# Design review: a nanobody against a bacterial thioesterase

The starting design is a nanobody that sits across strands and loops of a bacterial thioesterase, with its CDR3 reaching nearby helices.

Target: MFNEIKNFQRTDFLTSIPFRITDHNYGDHVANNVFVEYLHEGRVQFLSSLGYTEQDVEGVSLILSELWVKYANQAFYPDTLKLEMSATNFRGTRFDLIYRGFDQAGDLLVLARTEMAAINGETGKPIRMPEAFAGRFKR

Starting design: QLQLVESGGGLVQAGGSMRLSCAASGTIEYLAVGWHRQAPGKQRELVAKIFDDWIFYLDSVKGRFTISRDNTKNTVYLQMNSLKVEDTAVYYCAASDINAPGDIYWGQGTQVTVSS

The two are predicted to dock like this:
């Protein structure tokens, strides 16, 4: 998992998210849960860059079914999270988003994977991932 | 289709320096360009990447390698200093087009050999 994500060859989306002073915990660094919140922000931005929302990707909704996170280094205000994302491992009703997060100096902060599942937004039942979406990433 | 051509590889003694070039057949403005390396029997690993002001390095090369870009020549460089035998690998240039998510382009690779 760690090396597969770290060494993933393609970059599909990049964003910069500044940390806020309110992101610190009692240990005087950015809390681990804040990284998970920023993964979500990055996912919404990535989908938006393609003209989608989590509720509507070519007519299906996406839900998160699995999260894997590796915290590599601590972060501090006013560091910036430079977040890379790629879509991969498309399999029927599911695919993976991978995340590589660095600080402004290029030091690794976080690696992550979310398993995303396509559902019918009205019924909640699994549905095939639309080829108009998936086909871009299977090249 | 975008083409990438690496140059600058060869043989160098440990402690020496070498500069790799990755020339693109078109604009690099919207490209995330990375240098990857693969040593015999090992998996390919990302060494450095640049997009606009985004730069990151593999921990083992940080402080020794510098990635840079020249948009007027559509070229990305990897300056490698204080070379070690473990830096021996085939070095590949790869580019992701941020305006075409899902696309990646590879160069042919250039051999870097660091002798003791």
């Amino acid at each position: 998992m760690f090396n597969e994500i770290k060494n993933f060859q393609r970059t599909d989306f990049l964003t910069s998210i500044p940390f806020r002073i309110t992101d610190h915990n009692y240990g005087d660094h950015v809390a681990n849960n804040v990284f998970v919140e920023y993964l979500h922000e990055g996912r919404v931005q990535f989908l938006s860059s393609l003209g989608y929302t989590e509720q509507d990707v070519e007519g299906v909704s996406l839900i998160l079914s699995e999260l894997w996170v590796k915290y590599a280094n601590q972060a501090f205000y006013p560091d910036t999270l430079k977040l890379e994302m790629s879509a991969t491992n498309f399999r029927g009703t599911r695919f993976d988003l991978i995340y590589r997060g660095f600080d402004q100096a290029g030091d690794l902060l976080v690696l992550a994977r979310t398993e995303m599942a396509a559902i019918n937004g009205e019924t909640g039942k699994p549905i095939r991932m639309p080829e108009a979406f998936a086909g871009r990433f299977k090249r | 289709q975008l083409q990438l051509v690496e140059s600058g590889g060869g043989l160098v003694q440990a402690g020496g320096s070498m500069r790799l070039s990755c020339a693109a057949s078109g604009t690099i403005e919207y490209l995330a360009v990375g240098w990857h390396r693969q040593a015999p029997g090992k998996q390919r690993e990302l060494v450095a990447k640049i997009f606009d002001d985004w730069i990151f390095y593999l921990d083992s090369v940080k402080g020794r390698f510098t990635i840079s870009r020249d948009n007027t020549k559509n070229t990305v460089y990897l300056q490698m200093n204080s070379l070690k035998v473990e830096d021996t690998a085939v070095y590949y240039c790869a580019a992701s087009d941020i305006n075409a998510p899902g696309d990646i382009y590879w160069g042919q690779g250039t051999q870097v050999t660091v002798s003791s």

Numbering is sequential along each chain. Binder CDR3 follows target Gln9 to Asp12 and sets Pro101 against target Asp12, Leu50 and Phe137. CDR2 covers target Leu14, Lys82, Glu84 and Phe102. All structures and outcomes here are computed predictions, plausible but untested by experiment. Each mutant is built from and compared with the reference, the best design so far.

## 1. Gly102→Ser

Once Gly102→Ser is in the sequence, predicted affinity is far lower. This CDR3 glycine hydrogen-bonds through its backbone to target Asp12. The mutant has no reliable placement, so its contacts cannot explain the loss.

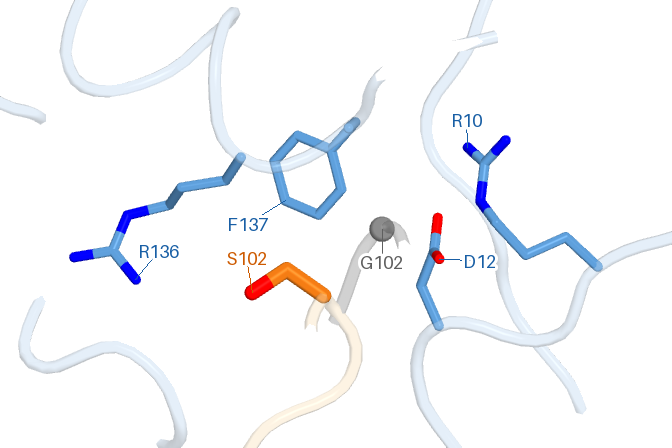
Gly102→Ser, old residue gray and new orange, with target Arg10, Asp12, Arg136 and Phe137 in blue. The close-ups each come from a single predicted structure, whose polar contacts are dashed; only those that persist from model to model count as bonds in the text.

## 2. Ser96→Leu

Introduced into CDR3, Ser96→Leu is a large setback for predicted binding. Serine rests against target Thr11 and hydrogen-bonds to its backbone. Leucine adds bulk and lacks the hydroxyl, either of which may explain why no convincing complex emerges.

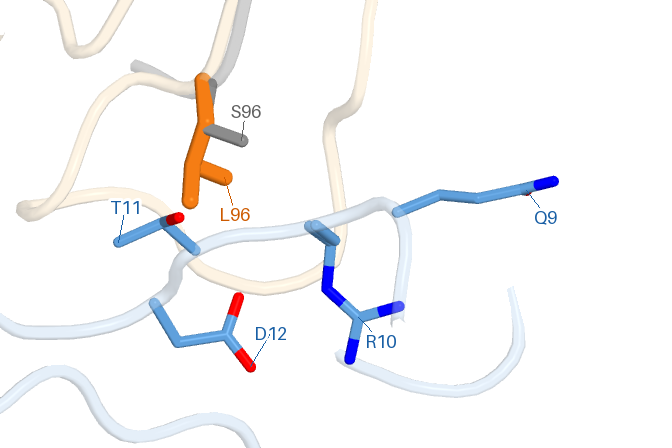
Ser96→Leu laid onto the reference pose, beside target Gln9 to Asp12.

## 3. Phe56→Gln

Phe56→Gln is expected to strengthen the complex. Both side chains at this CDR2 position contact target Phe102, but the amide adds a hydrogen bond to target Glu84, a plausible source of the gain. This mutant becomes the reference.

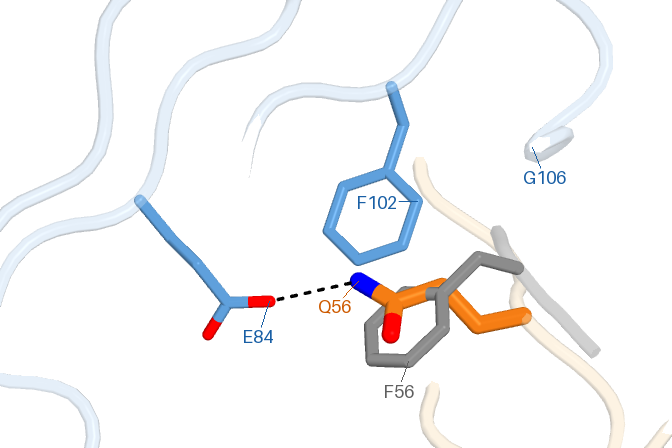
Phe56→Gln with target Glu84, Phe102 and Gly106.

## 4. Ile98→Leu

Ile98→Leu is expected to improve binding. This CDR3 side chain shifts from target Leu14 to Thr11, where leucine's branching may fit better. The gain comes although binder Trp54 leaves target Leu83 and binder Gln56 loses its bond to target Glu84. The substitution is carried forward.

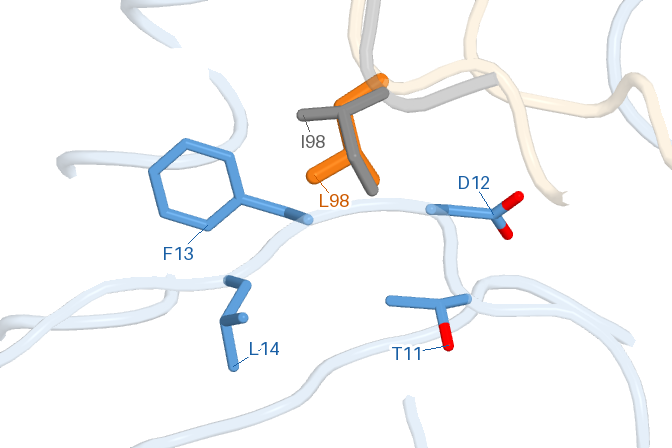
Ile98→Leu with target Thr11 to Leu14.

## 5. Ala32→Leu and Asp103→Ser

With Ala32→Leu and Asp103→Ser in the sequence, predicted affinity is higher. In CDR1, Leu32 keeps alanine's contact with target Thr11 while offering more nonpolar surface. Binder position 103, in CDR3, loses its charge and remains peripheral.

Elsewhere, binder Trp54 gains contacts with target Gln104 and Gly106 and a hydrogen bond to the target Asp103 backbone, while binder Lys49 loses its bond to target Thr11. Neither substitution can be credited alone, and both join the reference.

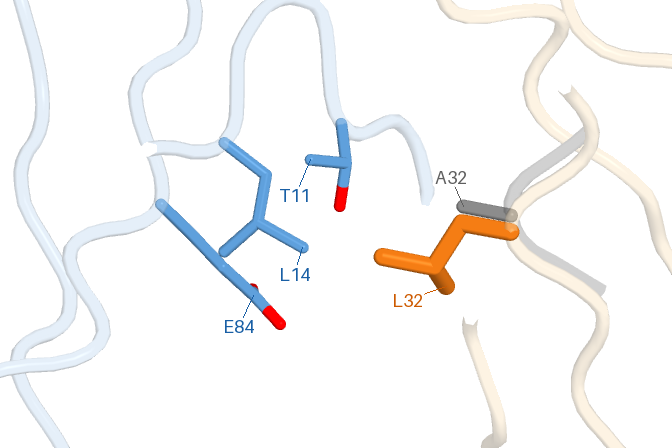
Ala32→Leu with target Thr11, Leu14 and Glu84.

## 6. Leu32→Tyr and Ser96→Ile

Introduced together, Leu32→Tyr and Ser96→Ile are a major setback for modelled binding. Tyrosine stays on target Thr11 and adds a hydrogen bond to target Glu84. Isoleucine lies against target Arg10 and Thr11 but forfeits serine's hydrogen bond. The earlier Ser96→Leu result casts suspicion on position 96, though this pair does not isolate it.

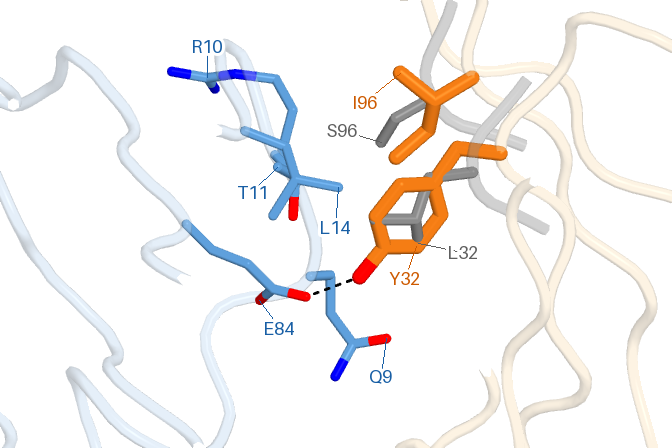
Leu32→Tyr and Ser96→Ile with target Arg10, Thr11 and Glu84.

## 7. Leu98→Val

Leu98→Val is expected to weaken the complex. In the reference, leucine reaches target Thr11 and Phe13, whereas valine only grazes target Asp12. The shorter reach probably outweighs a new contact between binder Pro101 and target Phe46.

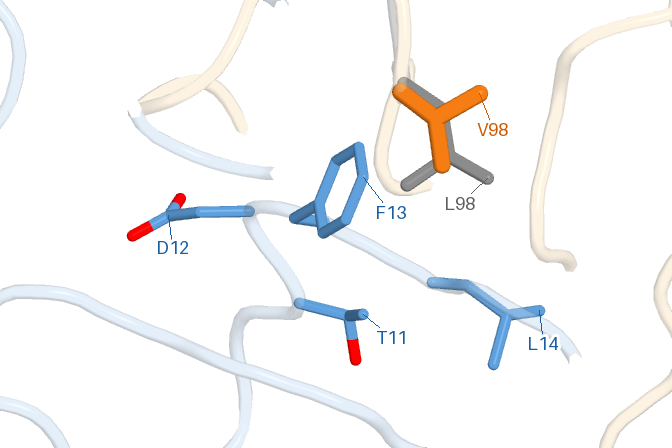
Leu98→Val with target Thr11 to Leu14.

## 8. Trp54→Glu

Trp54→Glu is expected to weaken binding severely. The CDR2 tryptophan spans target Lys82, Phe102, Gln104 and Gly106 and bonds to the target Asp103 backbone. The mutant cannot be placed with confidence, perhaps because a carboxylate is a poor replacement for a broad aromatic face.

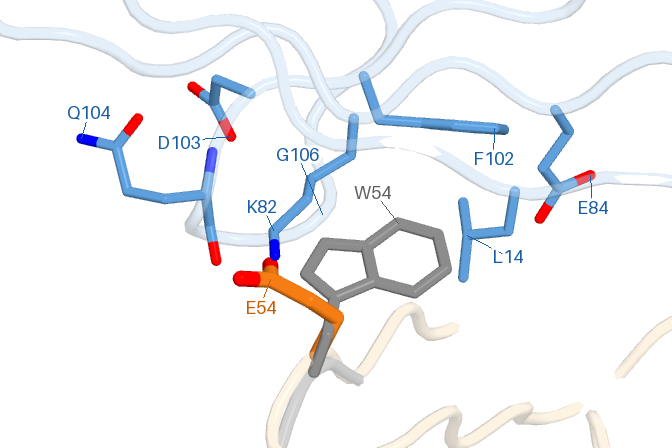
Trp54→Glu laid onto the reference pose, near target Lys82, Phe102, Asp103 and Gln104.

## 9. Gly102→Ser

Once Gly102→Ser is in the current reference, computed affinity is far lower. Serine keeps the backbone bond to target Asp12, meets target Arg10 and Phe137, and bonds to the target Arg136 backbone. However, binder Ser96 loses its hold on target Thr11, and binder Ile104 leaves target Gln9. Making room for a side chain appears to displace other parts of CDR3.

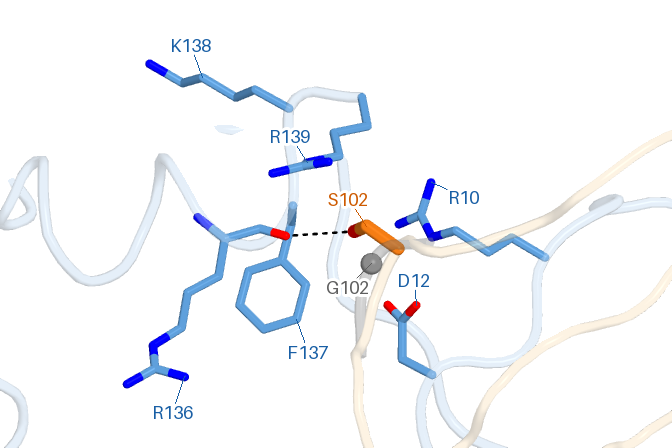
Gly102→Ser with target Arg10, Asp12 and Arg136 to Arg139.

## 10. Ser96→Thr

In this binder, Ser96→Thr is a setback for predicted binding. Threonine retains a hydroxyl yet loses the hydrogen bond and most contact with target Thr11, suggesting that even an extra methyl fits poorly. Binder Ile104 also leaves target Gln9. New contacts from binder Arg44 to Gln9 and binder Trp54 to target Leu14 do not appear to compensate.

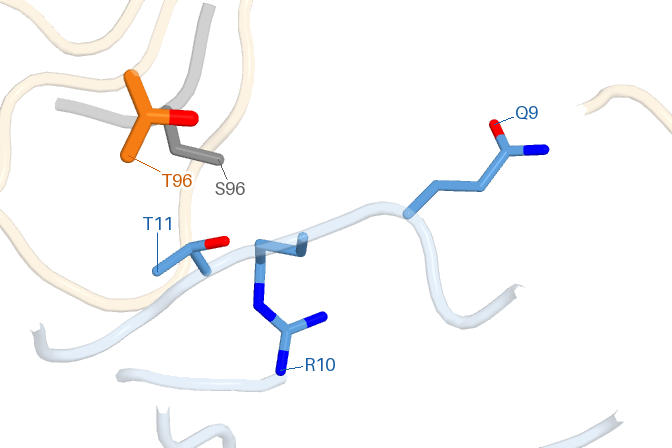
Ser96→Thr with target Gln9, Arg10 and Thr11.

## 11. Ser96→Arg and Leu98→Lys

Together, Ser96→Arg and Leu98→Lys are expected to weaken the complex greatly. Both original residues sit against target Thr11, with leucine also on target Phe13. Two long, charged side chains may be hard to accommodate there, but no dependable pose is available to show this or separate their effects.

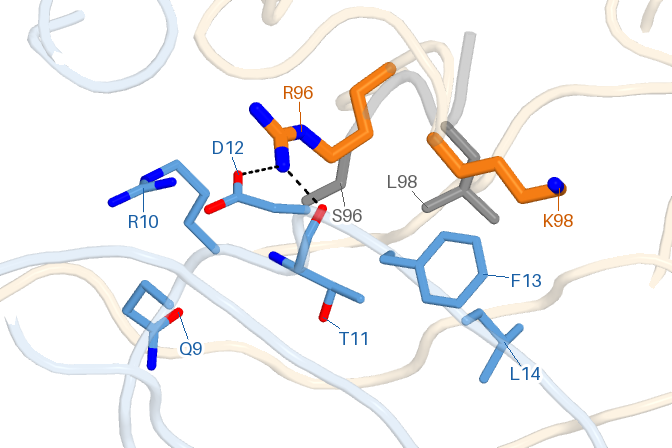
Ser96→Arg and Leu98→Lys with target Gln9 to Leu14.

## 12. Gly102→Glu

Gly102→Glu is expected to weaken binding sharply. Glutamate contacts target Arg136, but the backbone bond to target Asp12 disappears. As with serine here, binder Ser96 and Ile104 release target Thr11 and Gln9, again suggesting a displaced loop, although binder Trp54 and Leu98 now reach target Leu14.

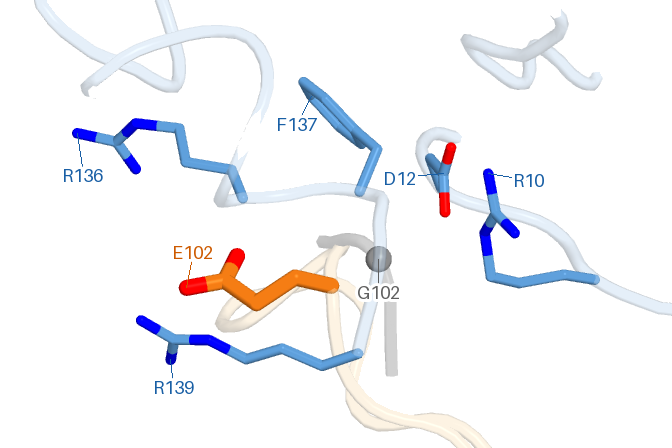
Gly102→Glu with target Arg10, Asp12, Arg136 and Phe137.

## 13. Ser103→Thr

With Ser103→Thr in the sequence, predicted affinity is essentially unchanged. Either side chain only brushes target Arg10 and Asp12, so the added methyl probably has little to act on. The reference keeps serine.

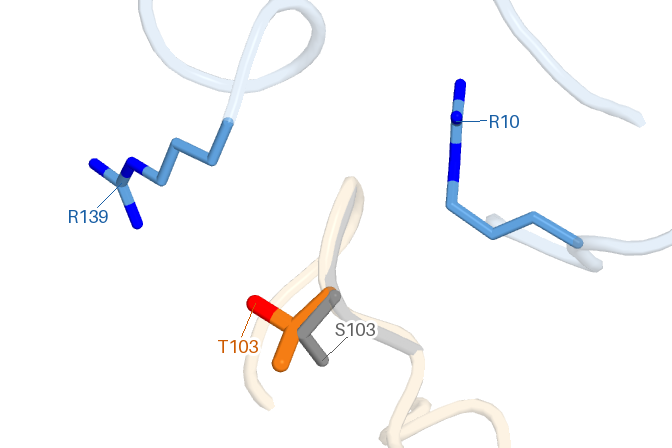
Ser103→Thr with target Arg10 and Arg139.

## 14. Pro101→Arg

Introduced into CDR3, Pro101→Arg is a large setback for modelled binding. Proline nestles against target Asp12, Leu50 and Phe137, while arginine merely skims target Arg136 and Arg139. Lost nonpolar packing is a likely cause, possibly compounded by like charges and a looser loop.

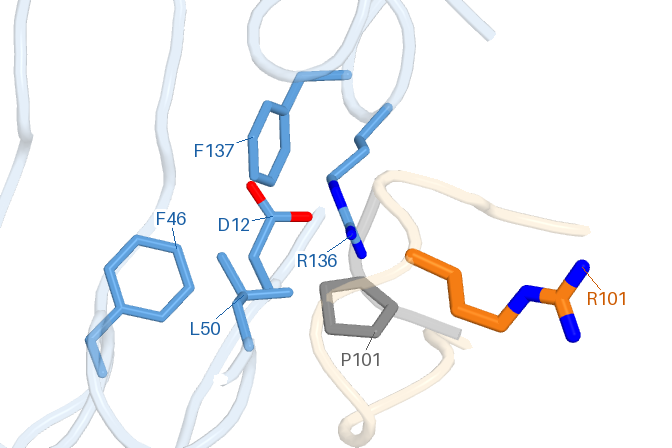
Pro101→Arg with target Asp12, Phe46, Leu50, Arg136 and Phe137.

## 15. Ile55→Val

Ile55→Val is expected to leave the complex about as stable. Both residues make only glancing contact from CDR2 with target Ala105 and Gly106, consistent with a position at the rim. Isoleucine stays.

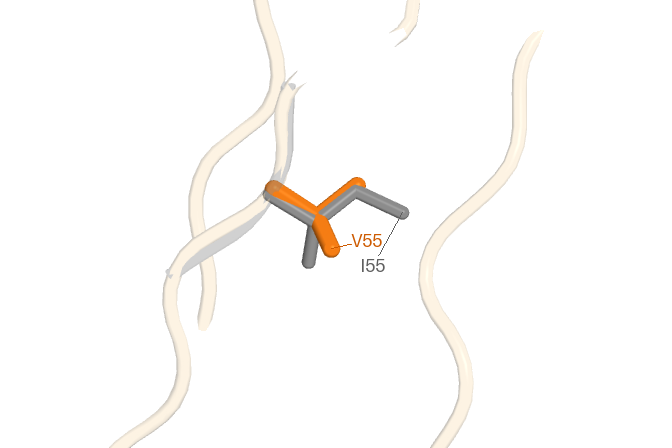
Ile55→Val, with no target residue near enough to draw.

## 16. Trp54→Phe

Trp54→Phe is expected to leave binding much as it is. Phenylalanine holds target Lys82 and Phe102 but gives up target Gln104, Gly106 and the bond to target Asp103. Set beside the glutamate result, this suggests that the aromatic packing matters more than those loop contacts. The reference retains tryptophan.

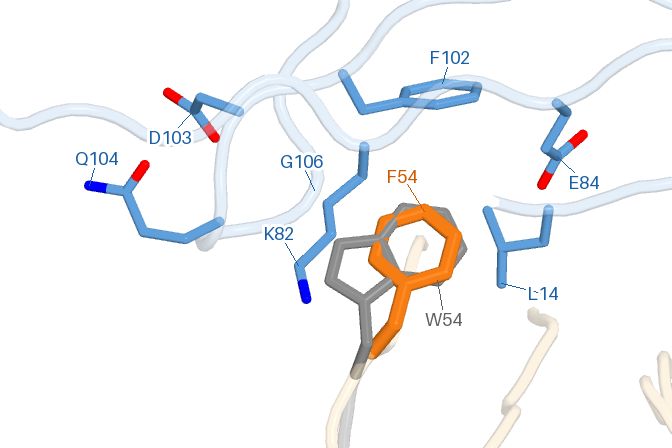
Trp54→Phe with target Lys82, Phe102, Asp103, Gln104 and Gly106.

## 17. Leu32→Ile and Ile104→Asp

Once Leu32→Ile and Ile104→Asp are in the sequence, predicted affinity is lower. Binder Ile32 keeps target Thr11 and adds Leu14, while Asp104 in CDR3 keeps target Arg10 but loses Gln9. CDR2 also shifts its contacts from target Gln104 and Gly106 toward Leu14 and Glu84. Either substitution could be responsible, and neither is kept.

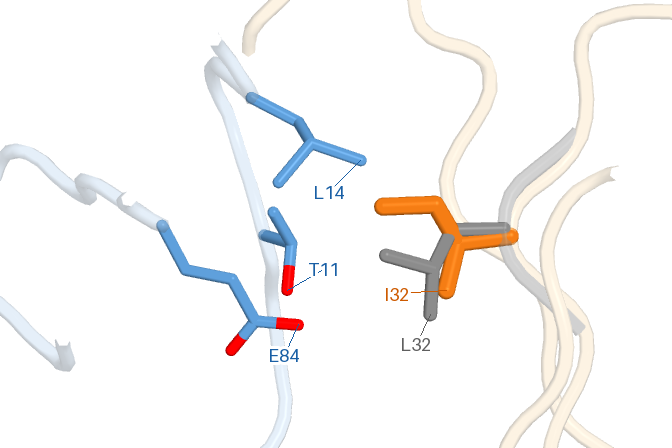
Leu32→Ile with target Thr11, Leu14 and Glu84.

## The best design and what the target favors

Mutant 5 is the best of the series, with predicted binding far better than the start's and a confidently modelled interface. It carries Ala32→Leu, Phe56→Gln, Ile98→Leu and Asp103→Ser.

Final design: QLQLVESGGGLVQAGGSMRLSCAASGTIEYLLVGWHRQAPGKQRELVAKIFDDWIQYLDSVKGRFTISRDNTKNTVYLQMNSLKVEDTAVYYCAASDLNAPGSIYWGQGTQVTVSS

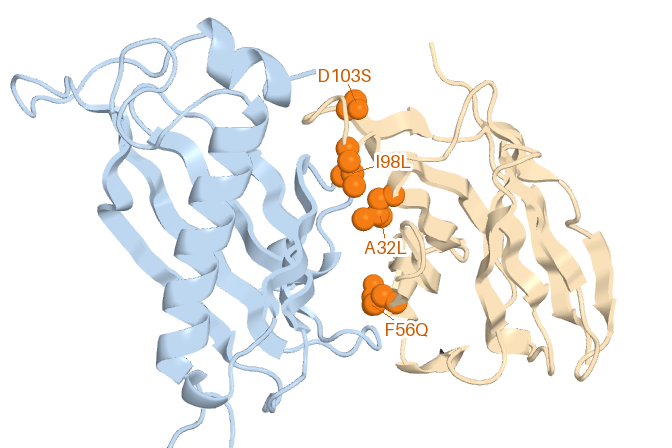
The final complex, target pale blue and binder pale orange, with side chains that differ from the start as orange spheres.

The predictions favor a CDR3 that lies close along target Gln9 to Phe13. In the binder, that means serine at 96 to bond with the target Thr11 backbone, leucine at 98 to reach target Thr11 and Phe13, proline at 101 against target Leu50 and Phe137, and glycine at 102 beside target Asp12.

In CDR2, they favor an aromatic residue at 54 over target Lys82 and Phe102, and glutamine over phenylalanine at 56. Binder Leu32 and Ser103 are supported as a pair, and positions 55 and 103 tolerate conservative changes. Salt bridges from binder Lys49 and Lys62 to target Glu84 and Asp107 are present in the final model, but no mutant tests them.

The predictions argue against enlarging binder positions 96 or 102, shortening 98, or replacing the rings at 54 and 101 with charged side chains. On this surface, a new local contact appears to be a poor trade for the hold on target Thr11.